# Mutating a minibinder against HapK

The target is the REDY-like protein HapK from Actinomycetota: MTRVFFFNRLSEGVEGADYERWVREVDYPKARSIPSVRSYEVIRVDGPLRDSGVDYDYIEVVEIEDLDHYRSDLAALPGREEFVTELRSYVGPADAVHGTLIE

The starting binder is: MSEKKELTKEEKKKLAELAEKVIEAIVKAKDLEKAIEALKPDVKKLDGNQSRILIMEVNKLAFKLYGGEDEDALMDKIDKIGRILNKLIKLAKQ

Modelled complex:
């Protein structure tokens, strides 16, 4: 099962509390309704663990069936434009990776 | 106005018009830095909620331009435009 990590920064001038409310009210229901998504979580970064200069604000952690199904489901998502335009008004990915759990 | 009230129709219209200027500058400008500099005065006037709405309006226009592309190509374009727009907003507020 594939995992996707988005390391995000708040859009300039956006309050974290406003984004977090949107996550609970809109993002979680919508993202968790995607057929290929097995789990979806948003983590507030409280700070770097060590002196590393890392400055992400939020991390999205997604478990998906595979990338092809995920891409297809996103392209066919009801209300895709509204959902993506709202999401990106709050945060944008600084970095994103996908990988496979080592069992 | 800047206190999280719902924007009036006129305020939304002005943000939509500014979004058209922003997307045109990002997509068509031969000198992006010069185009960004010209937009800073209009962006500087915005509070945080208005800036978020501007970003949302720019993204709607990007969807109109690139919505026919595959999912990865579309998101790459939206995220590239978003990075430029966030930089514009940050510089305008300095």
């Amino acid at each position: 099962m594939t995992r996707v990590f988005f390391f995000n920064r708040l859009s300039e001038g956006v309050e974290g509390a406003d984004y977090e409310r949107w996550v609970r009210e809109v993002d979680y229901p919508k993202a968790r309704s995607i057929p290929s998504v097995r789990s979806y979580e948003v983590i507030r970064v409280d700070g770097p663990l060590r002196d590393s200069g890392v400055d992400y604000d939020y991390i999205e952690v997604v478990e998906i069936e595979d990338l092809d199904h995920y891409r297809s489901d996103l392209a066919a998502l009801p209300g895709r434009e509204e959902f993506v335009t709202e999401l990106r008004s709050y945060v944008g990915p600084a970095d994103a990776v996908h990988g496979t759990l080592i069992e | 106005m800047s206190e999280k009230k719902e924007l009036t129709k006129e305020e939304k219209k002005k943000l939509a018009e500014l979004a058209e200027k922003v997307i045109e500058a990002i997509v068509k400008a031969k000198d992006l830095e010069k185009a960004i500099e010209a937009l800073k005065p209009d962006v500087k006037k915005l509070d945080g909620n208005q800036s978020r709405i501007l970003i949302m309006e720019v993204n709607k226009l990007a969807f109109k331009l690139y919505g026919g592309e595959d999912e990865d190509a579309l998101m790459d374009k939206i995220d590239k435009i978003g990075r430029i727009l966030n930089k514009l907003i940050k510089l305008a507020k300095q």

Every structure and every effect on binding described here is computed, not measured.

1. Predicted affinity following K4->L/N59->D/L74->K turns out lower. The new aspartate stays against target T85 and adds a salt bridge to target R88. However, leucine cannot replace the lysine's salt bridge to target D18, binder K74 finds no lasting partner, and packing against target V14, L74 and V84 disappears. These losses may outweigh the new charge pair. The starting design remains the parent.

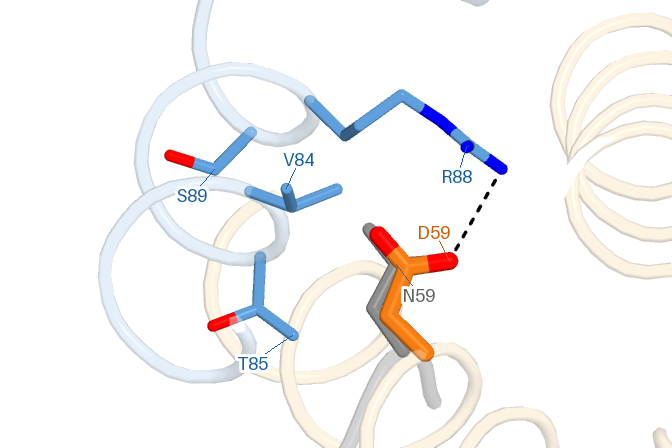
N59->D near target T85 and R88, with the old side chain gray, the new one orange and target residues blue. The close-ups each come from a single predicted structure, whose polar contacts are dashed; the discussion ignores those that don't recur across predictions.

2. Probably, D79->E/N86->L leaves the modelled binder holding the target less tightly. The longer glutamate keeps the salt bridge to target R88 and reaches the backbone of target A94, while the leucine settles against target P93. Elsewhere, binder R52 loses its packing with target Y90, and binder F63 with target T85. This mixture offers no clear explanation, and we keep the parent.

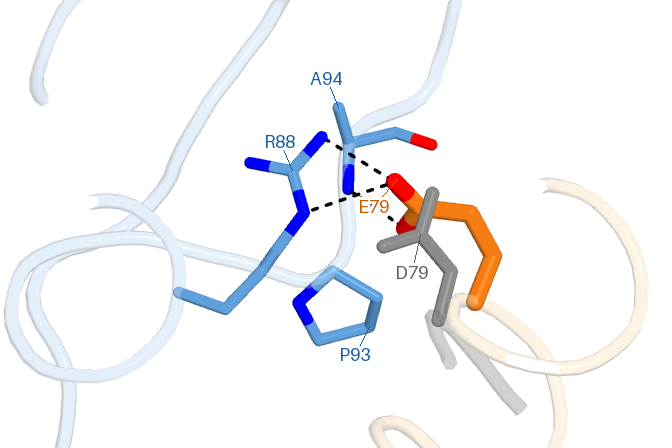
D79->E beside target R88, P93 and A94.

3. In this binder, R52->M/F63->Y does not appreciably alter predicted binding. Methionine covers target V14, S89 and Y90 as arginine does, though without the hydrogen bond to S89, suggesting that a long, flexible chain supplies much of what this spot needs. Tyrosine retains contact with target E81 and V84 but not T85. Neither mutation is carried forward.

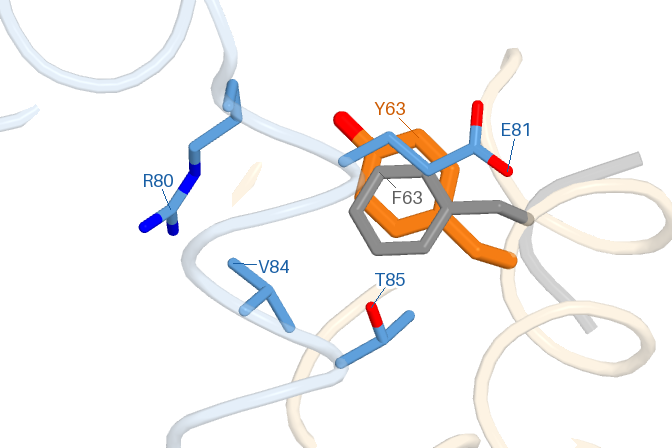
F63->Y among target R80, E81, V84 and T85.

4. Computed affinity following M56->K/N86->Q turns out higher. Where methionine rests on target S89, lysine lies along target T85 and forms a salt bridge with target E82. Glutamine, one carbon longer than asparagine, turns a glancing contact into hydrogen bonds with target S11 and the backbone of target E12. Charge matching, extra reach or both could be responsible. This design becomes the parent.

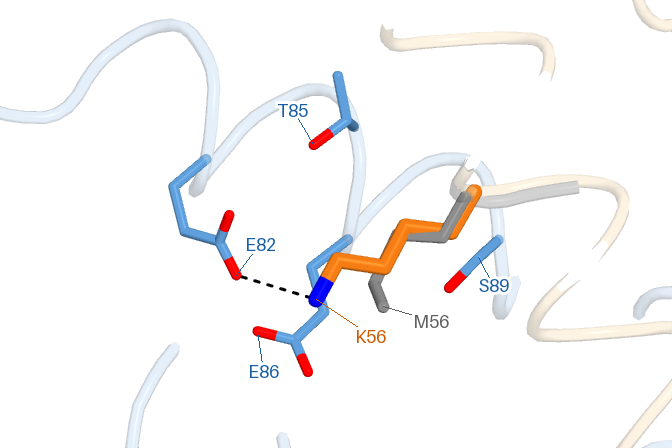
M56->K alongside target E82, T85, E86 and S89.

5. D72->L/G82->D/Q86->L is expected to leave the binder holding on far less tightly. Both leucines remove polar interactions: the salt bridge to target R71 at binder position 72, and the hydrogen bonds to target S11 and E12 at position 86. The new aspartate pairs with target R88, apparently without making up the difference. The parent stays.

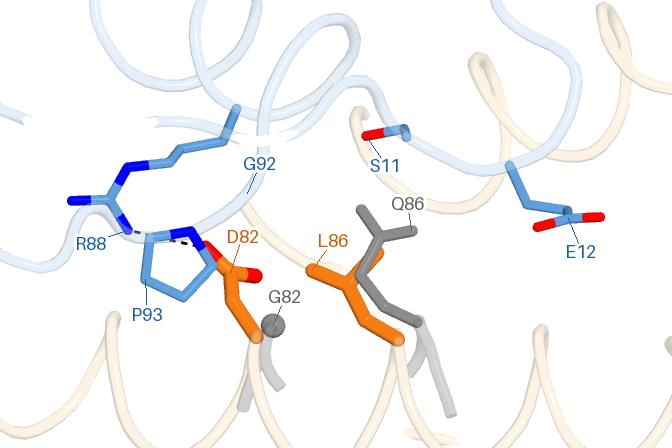
Q86->L and G82->D with target S11, E12, R88 and P93.

6. Here, I78->F/D79->F sharply reduces predicted binding. Binder F78 leans on target V84, T85 and R88, making more contact than the isoleucine does. Binder F79 lies against target R88 and P93 but cannot form the aspartate's salt bridge. Aromatic bulk seems a poor exchange for a charge partner to that arginine, and both mutations are dropped.

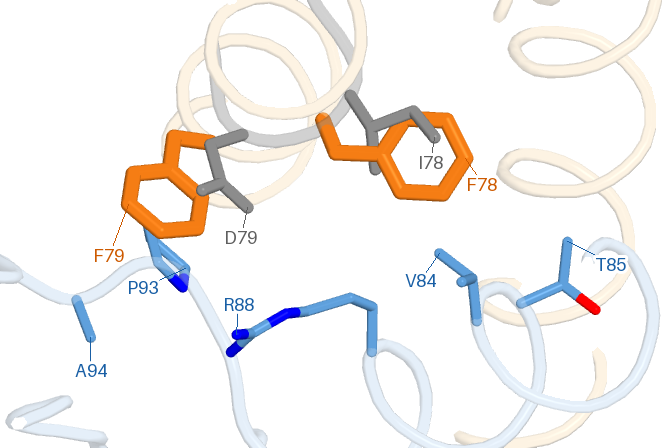
D79->F and I78->F around target V84, T85, R88 and P93.

7. Modelled affinity following R52->I/I55->V/Q86->K turns out much lower. The shorter, branched side chains at binder positions 52 and 55 largely withdraw from the patch around target S89. Lysine bonds to the backbone of target G92 in place of glutamine's partners, target S11 and E12. Binder K56 also loses its salt bridge to target E82, so the damage may have several sources. We keep the parent.

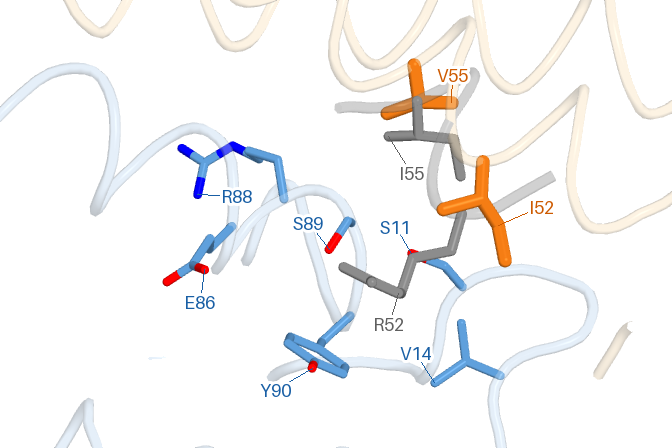
R52->I and I55->V facing target V14, R88, S89 and Y90.

8. Probably, N59->H/D72->T/K90->R loosens the binder's predicted hold. Histidine touches target T85 and R88 but lacks asparagine's hydrogen bond to the T85 backbone. Threonine gives up the salt bridge to target R71, and arginine only grazes target E12. With binder K56 also parting from target E82, lost charge pairing is a plausible cause. The parent is unchanged.

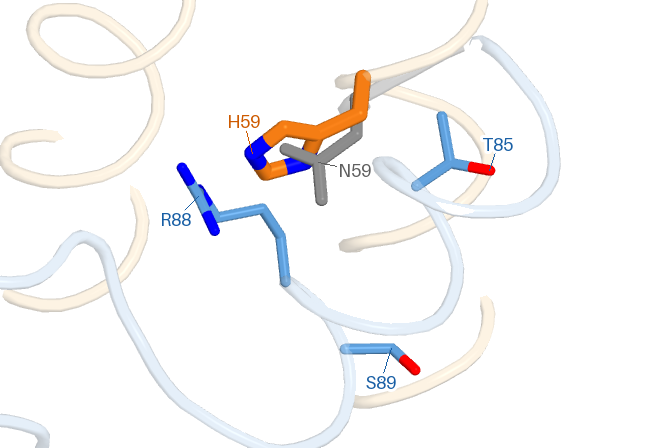
N59->H next to target T85, R88 and S89.

9. In this binder, L74->Q/K90->V reduces computed binding. Glutamine gains a hydrogen bond to target R80, but the short valine hardly reaches target E12, against which the lysine rests. Nearby, binder Q86 loses its hydrogen bond to target S11. Contact with this target loop may matter more than the new bond, and neither mutation is kept.

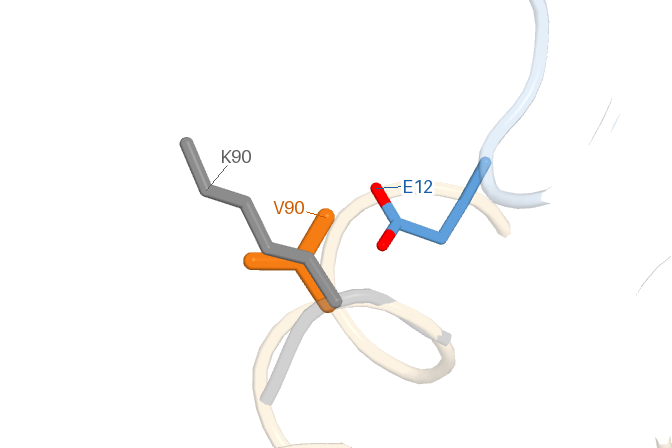
K90->V opposite target E12.

10. Predicted affinity following I55->T/E71->A/G82->D turns out about the same. Threonine preserves the contact with target S89, while the aspartate only brushes target R88 and G92. Alanine gives up packing with target L74 and a salt bridge to target R80, so that bridge looks dispensable unless the other mutations compensate. The parent stays.

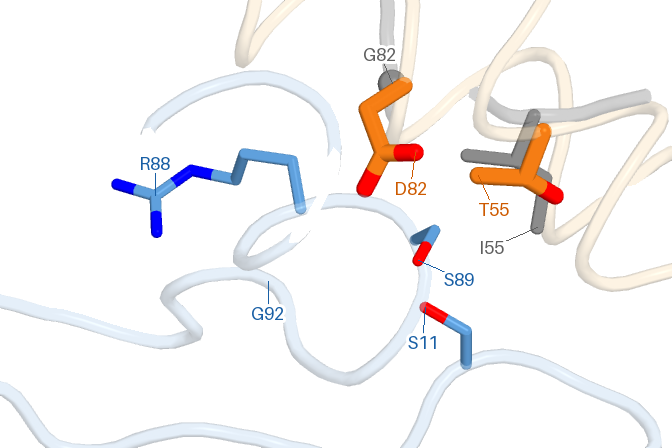
I55->T and G82->D near target R88, S89 and G92.

11. I55->N/F63->H likely leaves the modelled binder attached far less tightly. Asparagine still meets target S89, but histidine retains only target E81 and V84 from the phenylalanine's footprint, losing R80 and T85. Binder Q86 also separates from target S11. Both mutations replace hydrophobic side chains with polar ones, which may be costly to bury against the target helix. We discard them.

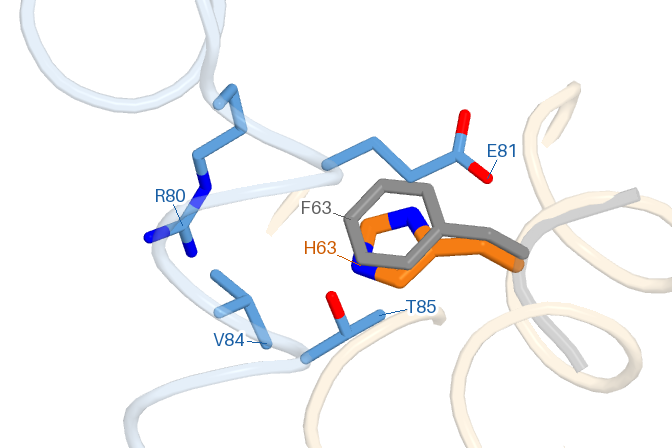
F63->H against target R80, E81, V84 and T85.

12. Here, R52->H/N59->I/I89->V greatly reduces predicted binding. Histidine still covers target V14, S89 and Y90, isoleucine meets target T85 and R88, and valine stays on target E12. Hydrogen bonds to target S89 and T85 disappear, although step 3 suggests the former can be spared. Indirect losses may contribute, as binder K56 releases target E82 and binder F63 releases target R80 and T85. The parent stands.

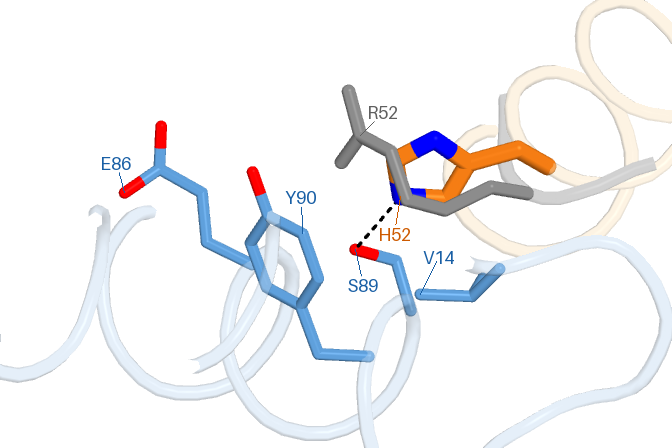
R52->H beside target V14, S89 and Y90.

13. Computed affinity following G48->E/D79->A/I89->L turns out much lower. Glutamate gains contact with target G13, while leucine slips away from target E12. Alanine keeps touching target P93 but cannot pair with target R88, and the bridge from binder K56 to target E82 goes too. As in step 6, removing binder D79 is a likely contributor, though neither step isolates it. Nothing is carried forward.

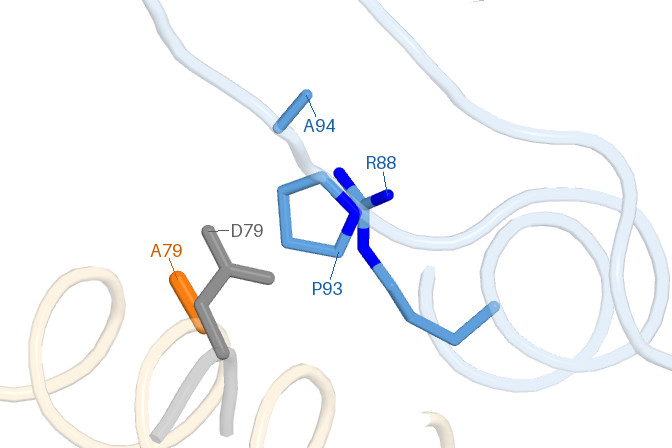
D79->A with target R88, P93 and A94.

14. Probably, G48->N/I78->L/R83->N leaves the modelled binder gripping the target more tightly. Binder N48 reaches target G13, which glycine scarcely meets, and binder N83 keeps the contact with target P93. Leucine, branching farther from the backbone than isoleucine, settles against target R88. Binder N59 trades its hydrogen bond to target T85 for packing on that same arginine, and binder K60 gains a salt bridge to target E82. Better fit and charge pairing may both help. This is the new parent.

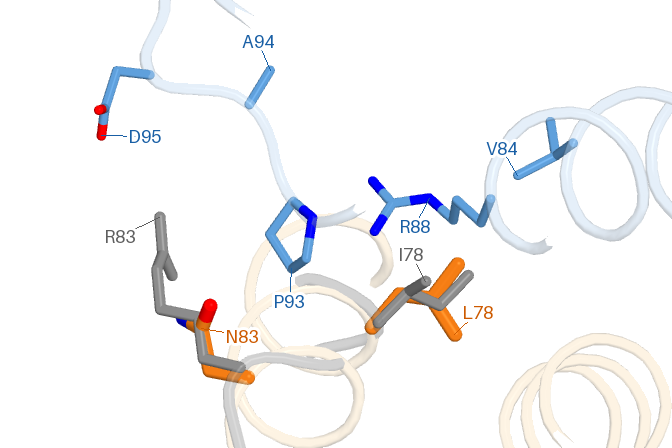
I78->L and R83->N near target V84, R88 and P93.

15. In this binder, L61->A/F63->M/G68->D boosts predicted binding. Methionine covers target R80, E81 and V84 just as the parent's phenylalanine does, and binder K60 adds contact with target E81. Binder positions 61 and 68 make no lasting contact before or after. A flexible hydrophobic chain may fit more comfortably, but the contacts explain little here. All three mutations pass into the parent.

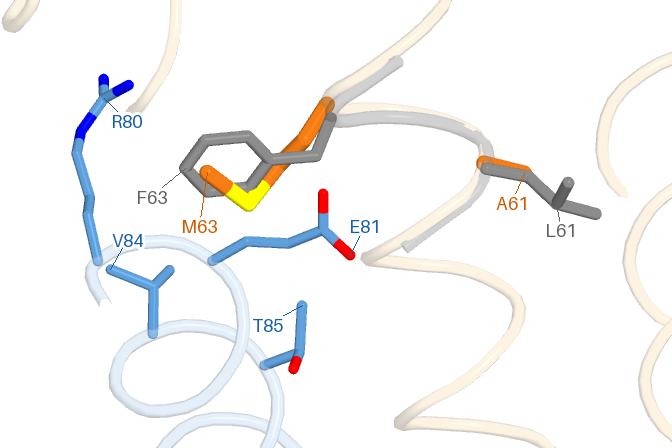
F63->M and L61->A, shown with target R80, E81, V84 and T85.

16. Modelled affinity following R52->W/K60->T/N83->M turns out far lower. Tryptophan keeps the arginine's contacts and even adds a hydrogen bond to the backbone of target S89. But threonine loses the salt bridge to target E82, as does binder K56, and methionine only skims target P93. Stripping that glutamate of both lysines is a plausible cause, so we cannot simply blame the tryptophan. The parent stays.

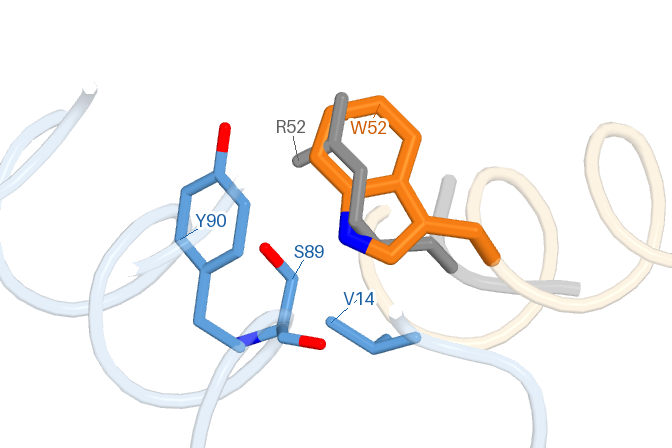
R52->W facing target V14, S89 and Y90.

17. K4->R/L78->M is predicted to leave the binder holding on much less tightly. Arginine preserves the positive charge yet fails to keep the salt bridge to target D18. Methionine lies against target V84 instead of R88, and binder N59 loses contact with target R88 as well. Even conservative mutations can evidently redirect a side chain. Both are dropped.

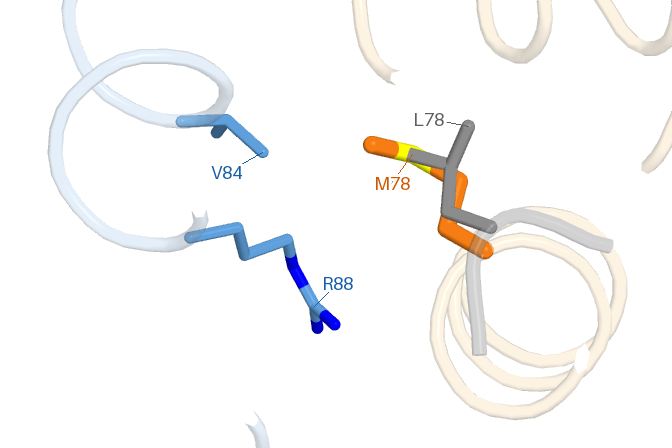
L78->M near target V84 and R88.

18. Here, K4->R/M63->Q strongly reduces computed binding. The bridge to target D18 is again missing. Glutamine forms hydrogen bonds with target T85 and the backbone of target E81 but leaves target R80, while binder K56 loses target E82 and E86. A polar residue may suit binder position 63 poorly, echoing step 11, although K4->R could account for both this drop and the previous one. We keep the parent.

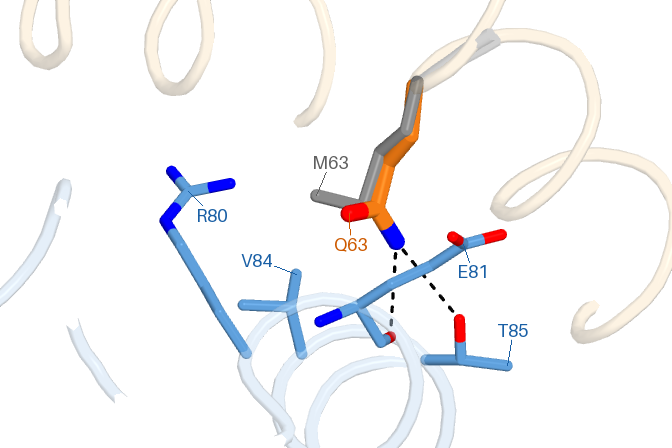
M63->Q among target R80, E81, V84 and T85.

19. Predicted affinity following K56->M/L78->I/Q86->N turns out far lower. Each mutation restores a starting residue. Methionine lies along the target helix without pairing with target E82, isoleucine retreats from target R88, and asparagine keeps the bond to the backbone of target E12 but not the one to target S11. Binder K60 also loses its salt bridge. The result supports binder K56, L78 and Q86 as a group, and the parent retains them.

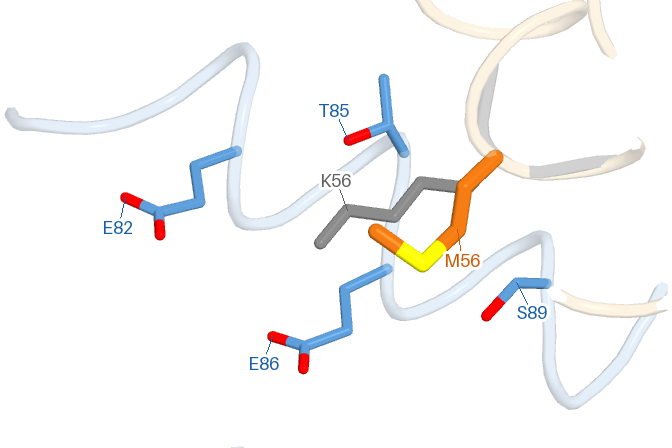
K56->M alongside target E82, T85, E86 and S89.

The best design overall comes from step 15 and carries G48->N/M56->K/L61->A/F63->M/G68->D/I78->L/R83->N/N86->Q. It is predicted to bind far better than the starting binder, with a confidently modelled interface.

Its sequence is: MSEKKELTKEEKKKLAELAEKVIEAIVKAKDLEKAIEALKPDVKKLDNNQSRILIKEVNKAAMKLYGDEDEDALMDKLDKIGNILQKLIKLAKQ

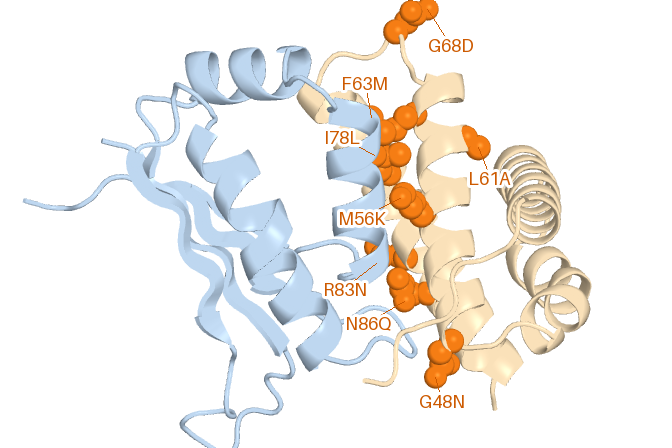
The final complex, with the target pale blue, the binder pale orange and side chains that differ from the start as orange spheres.

So what does HapK want from a binder? Because the mutations always arrive in groups, preferences at single positions are inferences. Along the target helix containing E81 to S89, the predictions favor lysines at binder positions 56 and 60 to pair with target E82, and a largely hydrophobic side chain such as methionine at binder position 63, over target V84. Around target R88, they favor binder D79 as the charge partner, with binder L78 and N59 packed alongside.

Around that center, they favor a long, flexible residue such as binder R52 across target V14, S89 and Y90, and binder Q86 for hydrogen bonds to target S11 and E12, supported by binder I89 and K90. They also favor keeping binder K4 paired with target D18, and binder D72 with target R71.

The predictions disfavor designs that replace binder D79 or N59, put histidine or glutamine at binder position 63, or pull the lysines away from target E82. Extra contacts alone are a poor guide, since a new hydrogen bond or salt bridge often accompanies weaker predicted binding when existing interactions are lost.